Scientist: The target is a bacterial PIN domain-containing protein, with this sequence: MTAGSFLADTQIILWSIKDDPRLSEEHRAVLASDATVYASAASVWEIAIKRSIGKLDVPDDLPALLPRMQFQPLTITFQHAHVVGRLPRHHGDPFDRLLIAQAQVENLTILTADKQFALYDVALA

The starting minibinder is: MSSNSYYDKELEGTTVQIAEAIGVNRDVAEEIGRLLVEGELTDDVLDELVERGYITEEQKIVLKLMRDMYEEFLASQ

Computed backbone of the complex, before any changes:
Amino acid sequence: MTAGSFLADTQIILWSIKDDPRLSEEHRAVLASDATVYASAASVWEIAIKRSIGKLDVPDDLPALLPRMQFQPLTITFQHAHVVGRLPRHHGDPFDRLLIAQAQVENLTILTADKQFALYDVALA
Amino acid sequence: MSSNSYYDKELEGTTVQIAEAIGVNRDVAEEIGRLLVEGELTDDVLDELVERGYITEEQKIVLKLMRDMYEEFLASQ
Repeated sequence: MTAGSFLADTQIILWSIKDDPRLSEEHRAVLASDATVYASAASVWEIAIKRSIGKLDVPDDLPALLPRMQFQPLTITFQHAHVVGRLPRHHGDPFDRLLIAQAQVENLTILTADKQFALYDVALA
Repeated sequence: MSSNSYYDKELEGTTVQIAEAIGVNRDVAEEIGRLLVEGELTDDVLDELVERGYITEEQKIVLKLMRDMYEEFLASQ
């Protein structure tokens, strides 16, 4: 686990894309740095699902936009799927549980404003 | 306007990208994406895809997770 490798939760991705004032200065500093920040396929897929039912308004070209904003892609693997199945159900959101599993497997620090992530054995920023 | 077939195609496309990233052949991934959106990606279908050699057991585990997460989200709406 290193301070230079991060996984953005879905909300951080969305705030970054929108340049939303709710994105903290601390998170902005990480996103502007030379640190590697991953965007999970789970987040891209969560966004697509929410758009499909009218719950989210984001640019249609999100997959093309993420690399231009310097996010690195992180795929969903069998090991991620295995680990998520063994996580305690403290967090009710299945997409956030998958991100936690990915961060544990890949030794990443999660960028998040969601305090429920602190219930898990994962590094947070 | 917010819930229509072109957003379904975006969801299918994203599902295809995830399946391809774990090594599923594009034609099979496209079928899986369509079946997922239609609510027809059943355990029997996934088992048949493994039996016929179109996907591996490890790929099936990831695809089942995606289907379960999608259906769990829909049921909560």

All structures here are predicted, and the binding outcomes are computed from them rather than measured.

What happens with the binder mutations S2Y, T14I and Q77M?

Colleague: That variant is predicted to bind worse. On binder helix 1, Ile14 meets the target's Val44 and Trp45 as threonine did. At the binder's ends, Met77 keeps the contact with target Ile53, while Tyr2 finds no steady partner. These contacts don't explain the decline, and the starting design remains the baseline.

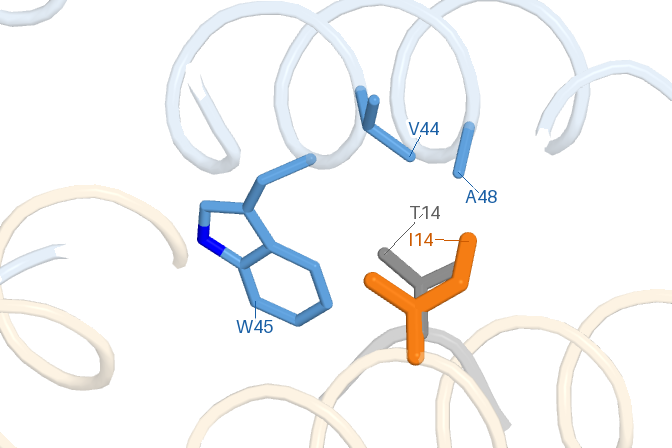
T14I is shown near target Val44, Trp45 and Ala48, with the old side chain gray, the new one orange and target residues blue. Only one of the repeated predictions is pictured each time, with dashes for its possible hydrogen bonds; only those that persist from model to model count as bonds in the text.

Scientist: What about Y7K, A21V and F73N?

Colleague: Predicted binding is greatly reduced, and the binder cannot be placed reliably. In the baseline, Phe73 on binder helix 4 rests against the target's Ile49, Lys50, Ile53 and Phe95. A small, polar asparagine probably suits that largely hydrophobic patch poorly, though the other mutations may contribute.

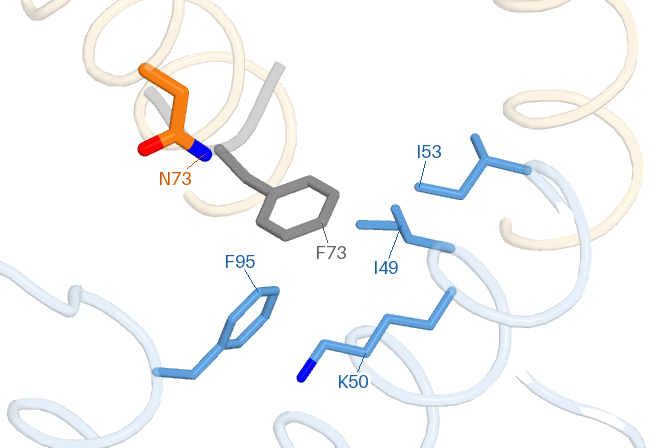
F73N is shown with target Ile49, Lys50, Ile53 and Phe95.

Scientist: How do Y7G, I61M and Y70N fare?

Colleague: This is expected to be a much weaker binder. Gly7 only grazes the target's Arg51 and Ser52, where tyrosine packed, and Met61 hardly reaches target Phe78. Asn70 keeps target Ile49 but loses Trp45. Packing thins at all three sites, and glycine may also loosen binder helix 1.

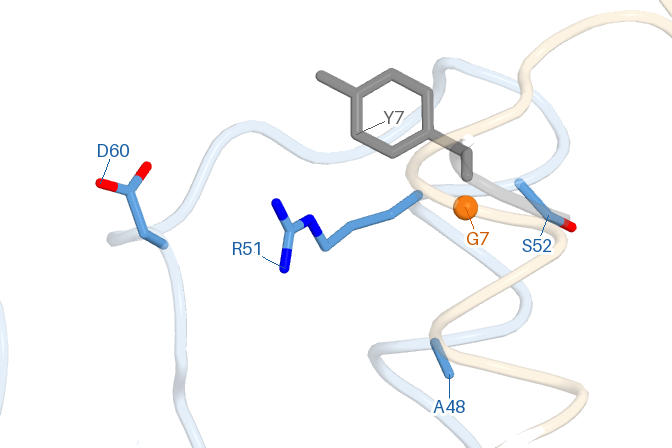
Y7G appears beside target Ala48, Arg51, Ser52 and Asp60.

Scientist: And T14Y, L65Y and L74D?

Colleague: The variant is predicted to bind far worse, with no dependable placement. Leu65 on binder helix 4 ordinarily fits against the target's Ala81, Val84 and Leu98. Tyrosine may be too bulky there or at binder position 14, and Asp74 would bring a charge near the target's nonpolar Ile53.

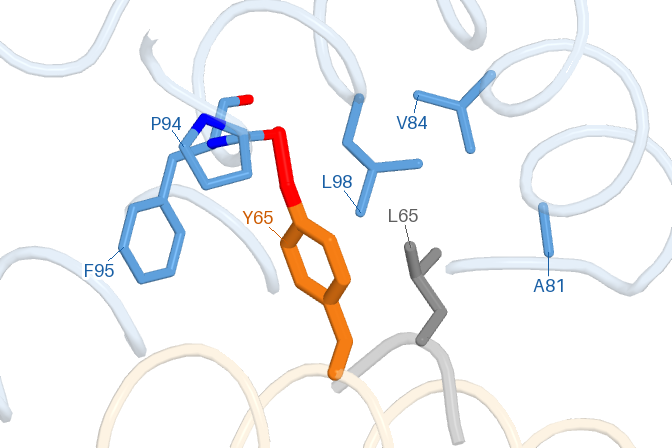
L65Y is drawn with target Ala81, Val84, Pro94, Phe95 and Leu98.

Scientist: What do I18M, I61E and M69L do?

Colleague: They sharply reduce predicted binding. The binder's Met69 spans target Trp45, Pro94, Phe95 and Leu98, whereas the shorter, branched leucine keeps only Pro94 and Phe95. Met18 loses target Ile76, and charged Glu61 leaves target Phe78. A new hydrogen bond from binder Gln77 to target Lys55 apparently cannot repay the lost packing.

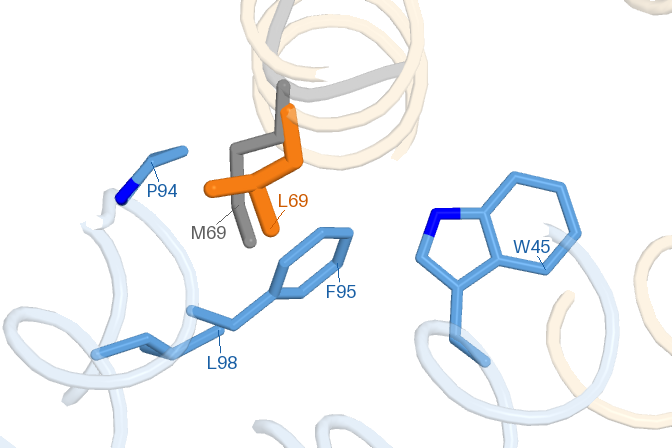
M69L is shown among target Trp45, Pro94, Phe95 and Leu98.

Scientist: Suppose M69L comes with Y6W and T15R?

Colleague: Again a much weaker binder is expected, this time without a trustworthy pose. The baseline's Thr15, on helix 1, hydrogen-bonds to target Trp45, and a long arginine is unlikely to reproduce that geometry. M69L is suspect too, but neither variant isolates it.

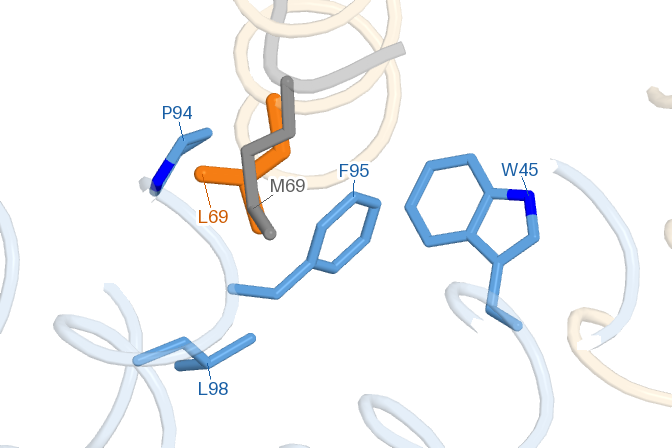
Target Trp45, Pro94, Phe95 and Leu98 surround M69L.

Scientist: What comes of I18V, I22L and F73W?

Colleague: Predicted binding falls steeply. On binder helix 1, Ile18 bridges the target's Ala41, Trp45 and Ile76, but valine reaches only Ile76. Trp73 retains phenylalanine's partners and Leu22 picks up target Thr77, so the shortening at position 18 is a plausible cause.

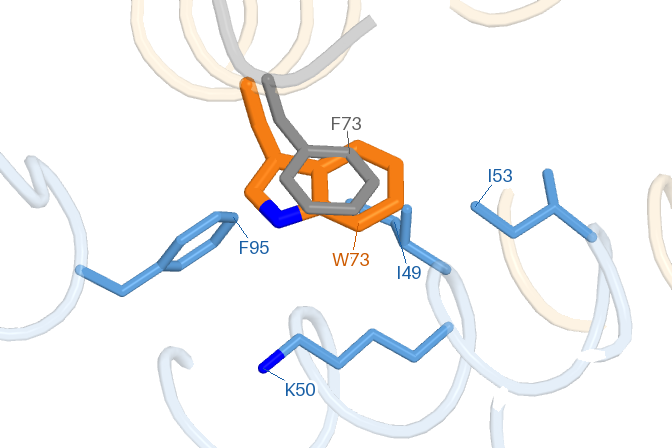
F73W appears with target Ile49, Lys50, Ile53 and Phe95.

Scientist: How about S3K, I61N and Y70W?

Colleague: That combination is predicted to bind much worse, and its position on the target is uncertain. Asn61 would offer a polar amide to target Phe78, while Trp70 might crowd the spot where tyrosine meets target Trp45 and Ile49. The binder's Ser3 has no lasting contact to lose.

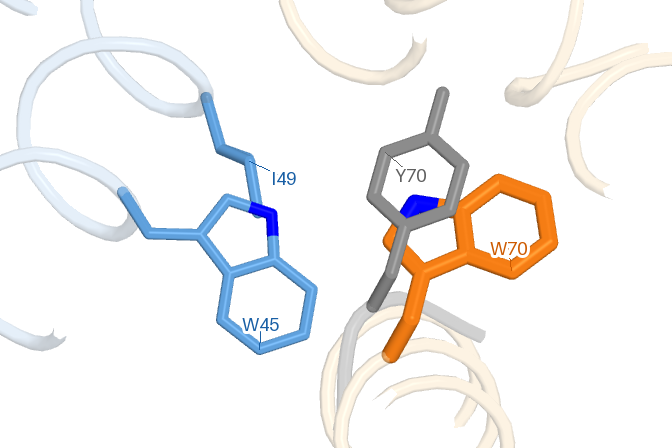
Y70W is drawn beside target Trp45 and Ile49.

Scientist: And Y6P, I61V and L74M?

Colleague: Predicted binding is improved, and this becomes the baseline. On binder helix 4, Met74 settles against target Ile53, which leucine only brushed, and Val61 preserves hydrophobic contact with target Phe78. Pro6 gives up just a marginal contact with target Asp60, although binder Leu11 also loses target Trp45. Methionine's reach may supply the gain, but the three mutations aren't separated.

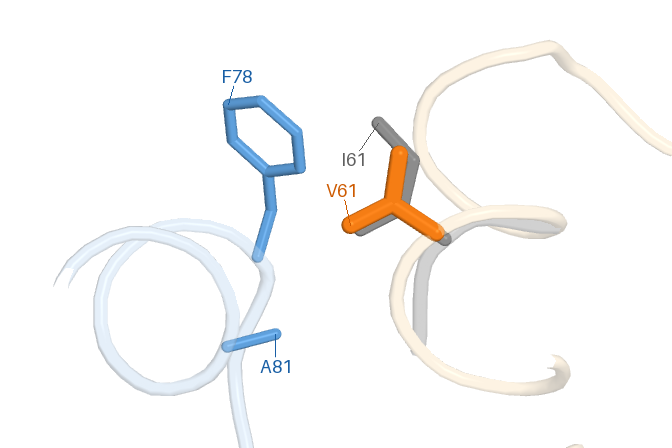
I61V is shown with target Phe78 and Ala81.

Scientist: From there, what do E10T, T15S and I18P do?

Colleague: They give a much weaker predicted binder, and the pose shifts. Binder helix 1 loses both Glu10's salt bridge to target Arg51 and Thr15's hydrogen bond to target Trp45. Pro18 retains only Trp45 of isoleucine's partners and, lacking a backbone amide hydrogen, probably distorts the helix.

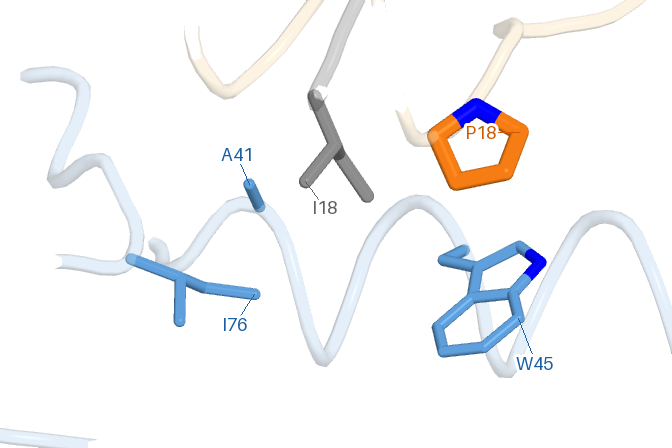
I18P appears near target Ala41, Trp45 and Ile76.

Scientist: What about I18M, I22L and E72H?

Colleague: This variant is predicted to bind far worse. His72 stays against target Pro94 but lacks glutamate's salt bridge to target Arg97. Met18 again misses target Ile76, and binder Thr15 loses its hydrogen bond to target Trp45. Shape, as well as hydrophobicity, seems to matter at position 18.

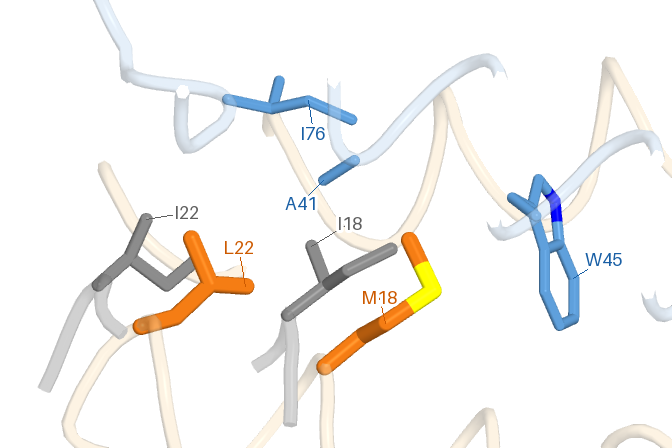
I18M and I22L are shown with target Ala41, Trp45 and Ile76.

Scientist: How do Y7E, D8M and T14I fare?

Colleague: The result is expected to be a stronger binder, and all three helix 1 mutations join the baseline. Met8 lies against target Ser52, which aspartate scarcely reached. Glu7 keeps tyrosine's contacts with target Arg51 and Ser52, and its charge may suit the arginine, though no salt bridge appears. Ile14 offers a fully nonpolar surface to target Val44 and Trp45, but T14I also occurred in a variant predicted to bind worse, so it guarantees nothing.

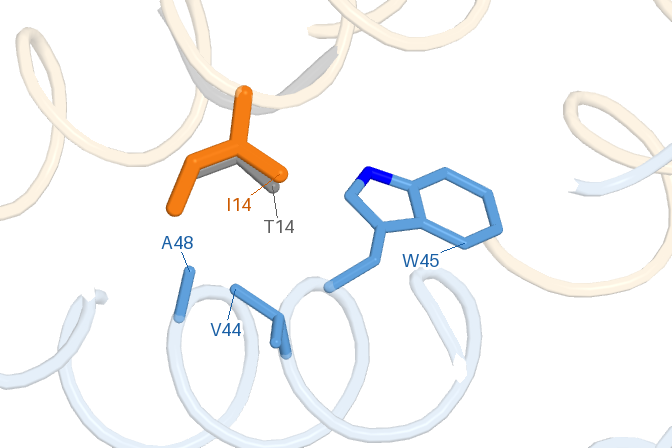
T14I is drawn with target Val44, Trp45 and Ala48.

Scientist: And N4D, E10N and A21Q?

Colleague: Predicted binding is essentially unchanged, so the baseline stays. Asn10 forfeits the salt bridge to target Arg51, Gln21 still meets target Thr75, and Asp4 has no steady partner. Binder Ile18 also slips off target Ile76. Both lost contacts look dispensable here, unless something else compensates.

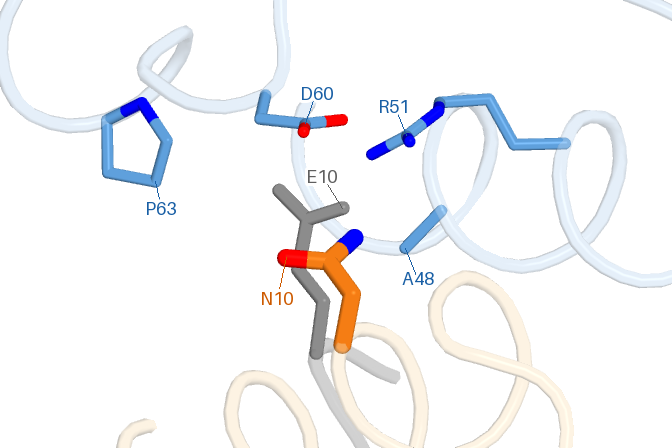
E10N appears with target Ala48, Arg51, Asp60 and Pro63.

Scientist: What if E10N comes with R34K and V61A?

Colleague: Then predicted binding is reduced. Position 34, on binder helix 2, makes no stable target contact either way, and E10N was just tolerated. That points toward Ala61, which still touches target Phe78 but has less surface to bury than valine.

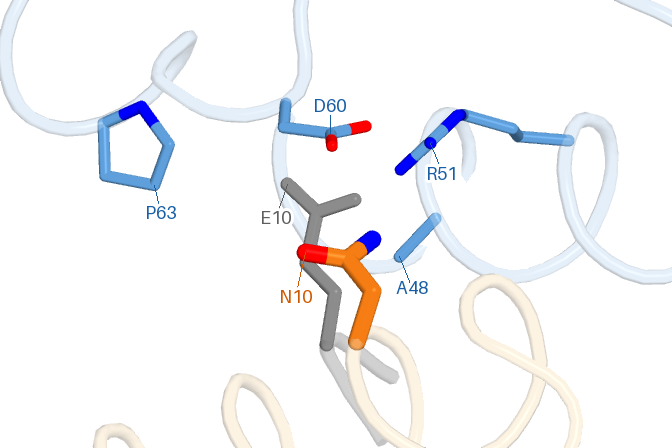
Target Ala48, Arg51, Asp60 and Pro63 are drawn around E10N.

Scientist: And E10N and V61A with E30L?

Colleague: That too is predicted to bind worse. Position 30, also on binder helix 2, stays out of the interface, and the salt bridge to target Arg51 is again missing. The repeat suggests alanine is too small against target Phe78, at least alongside E10N.

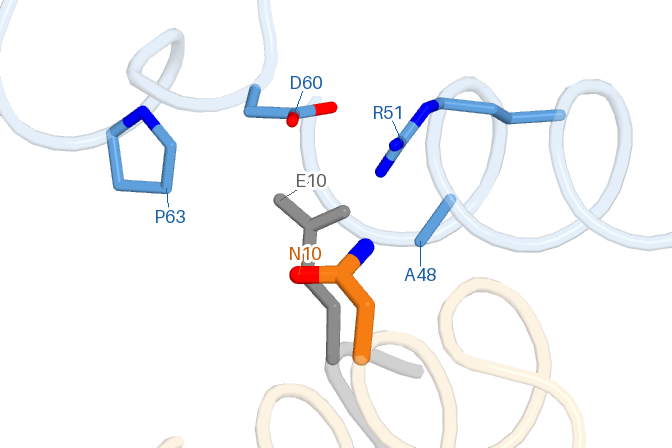
E10N is shown near target Ala48, Arg51, Asp60 and Pro63.

Scientist: What happens with L11Y, A21S and L65F?

Colleague: A far weaker binder is expected, with no convincing arrangement on the target. In the baseline, Leu11 nestles against target Ala48 and Ile49, and Leu65 against target Ala81, Val84 and Leu98. Rigid rings may overfill these sites, which would also fit the earlier variant containing L65Y.

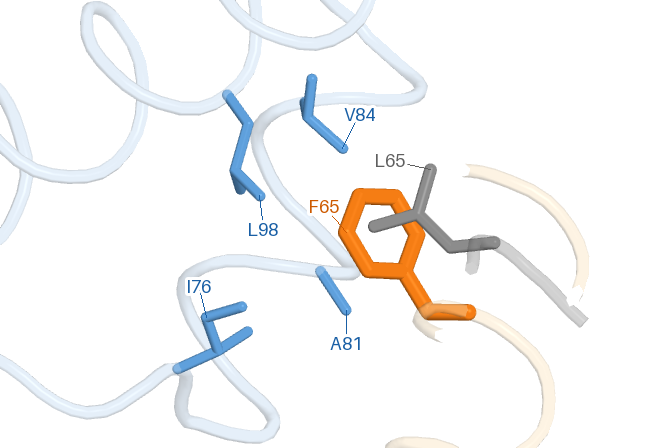
L65F appears among target Ile76, Ala81, Val84 and Leu98.

Scientist: How about I14V, T15P and E72P?

Colleague: Predicted binding drops greatly, and the pose is unresolved. The prolines replace the side chains that hydrogen-bond to target Trp45 and pair with target Arg97. They probably disrupt binder helices 1 and 4 as well, obscuring any effect of the smaller Val14.

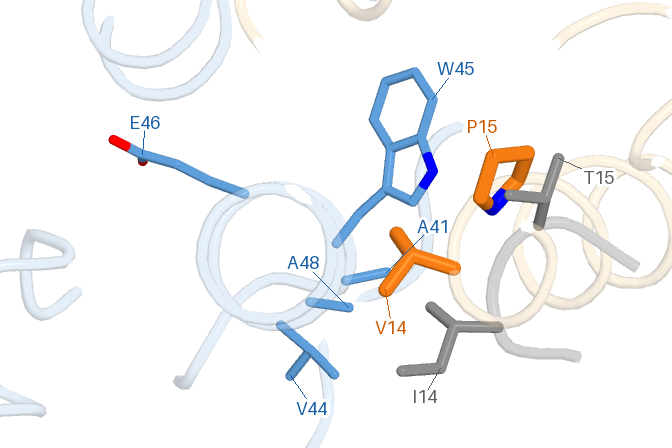
I14V and T15P are laid onto the earlier design's pose, beside target Ala41, Val44, Trp45, Glu46 and Ala48.

Scientist: What do E58I, V62R and E72W do?

Colleague: The variant is predicted to bind much worse, and no reliable complex emerges. The baseline's Glu58 and Val62, on helix 4, both touch target Phe78, so Arg62 could force a large charged group against that ring. Trp72 also removes the negative partner of target Arg97.

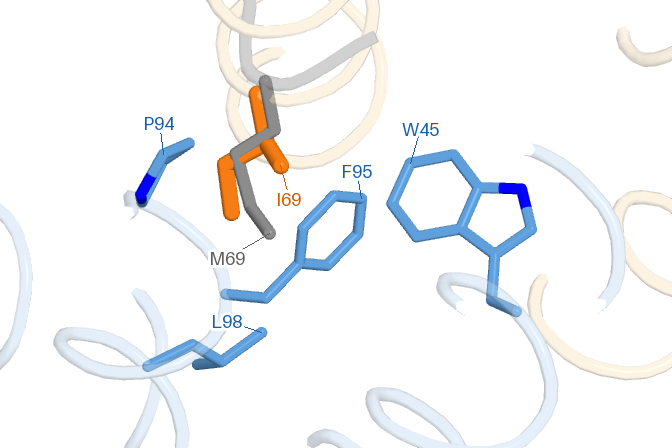
M69I, from a separate variant with I18V and I22V, is shown with target Trp45, Pro94, Phe95 and Leu98.

Scientist: How does that variant, I18V, I22V and M69I, compare with the same baseline?

Colleague: Its predicted binding is heavily reduced. Val18 loses target Trp45 and only skims Ala41 and Ile76, while Val22 remains peripheral. Ile69 keeps all of methionine's target partners, so the contacts again implicate shortening binder position 18, without proving it. Neither this variant nor the one containing E72W is carried forward.

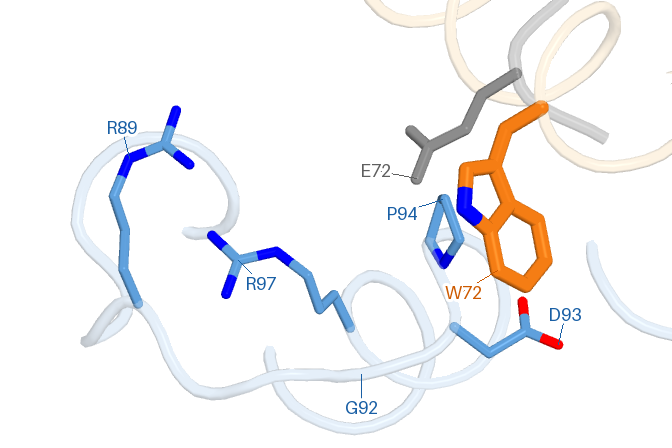
E72W is drawn with target Arg89, Gly92, Asp93, Pro94 and Arg97.

Scientist: Which design comes out best overall?

Colleague: The one carrying Y6P, Y7E, D8M, T14I, I61V and L74M. It is predicted to bind better than the starting design, with a confidently modelled interface.

Its sequence is: MSSNSPEMKELEGITVQIAEAIGVNRDVAEEIGRLLVEGELTDDVLDELVERGYITEEQKVVLKLMRDMYEEFMASQ

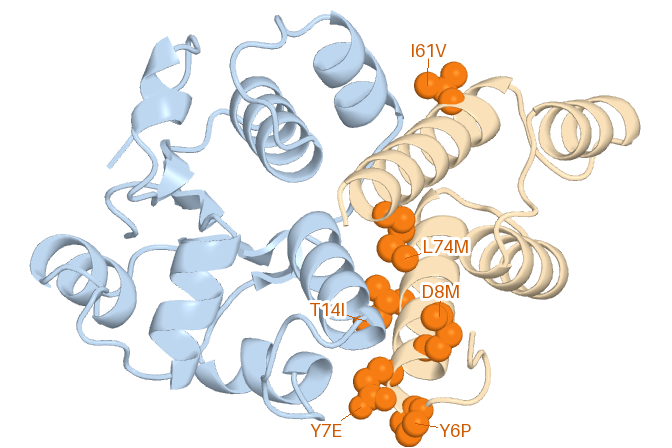
The whole final complex shows the target in pale blue and the binder in pale orange, with side chains that differ from the start as orange spheres.

Scientist: So what does this target want from a binder?

Colleague: The predictions favor closely fitted hydrophobic side chains on binder helices 1 and 4. Target Trp45 is central, surrounded by the binder's Ile14, Ile18, Met66, Met69 and Tyr70, plus Leu36 from helix 2, and hydrogen-bonded by Thr15. They also favor binder Val61 and Val62 against target Phe78, Leu65 against target Ala81, Val84 and Leu98, and Phe73 and Met74 around target Ile53. Binder Glu72 and Glu10 pair with target Arg97 and Arg51 respectively, though Glu10 looks replaceable.

Because mutations came in groups, the cautions are inferences. The predictions argue against replacing binder Ile18 or Met69, putting rings at position 65, placing polar or very small residues at 61, and introducing prolines within the contacting stretches of either helix.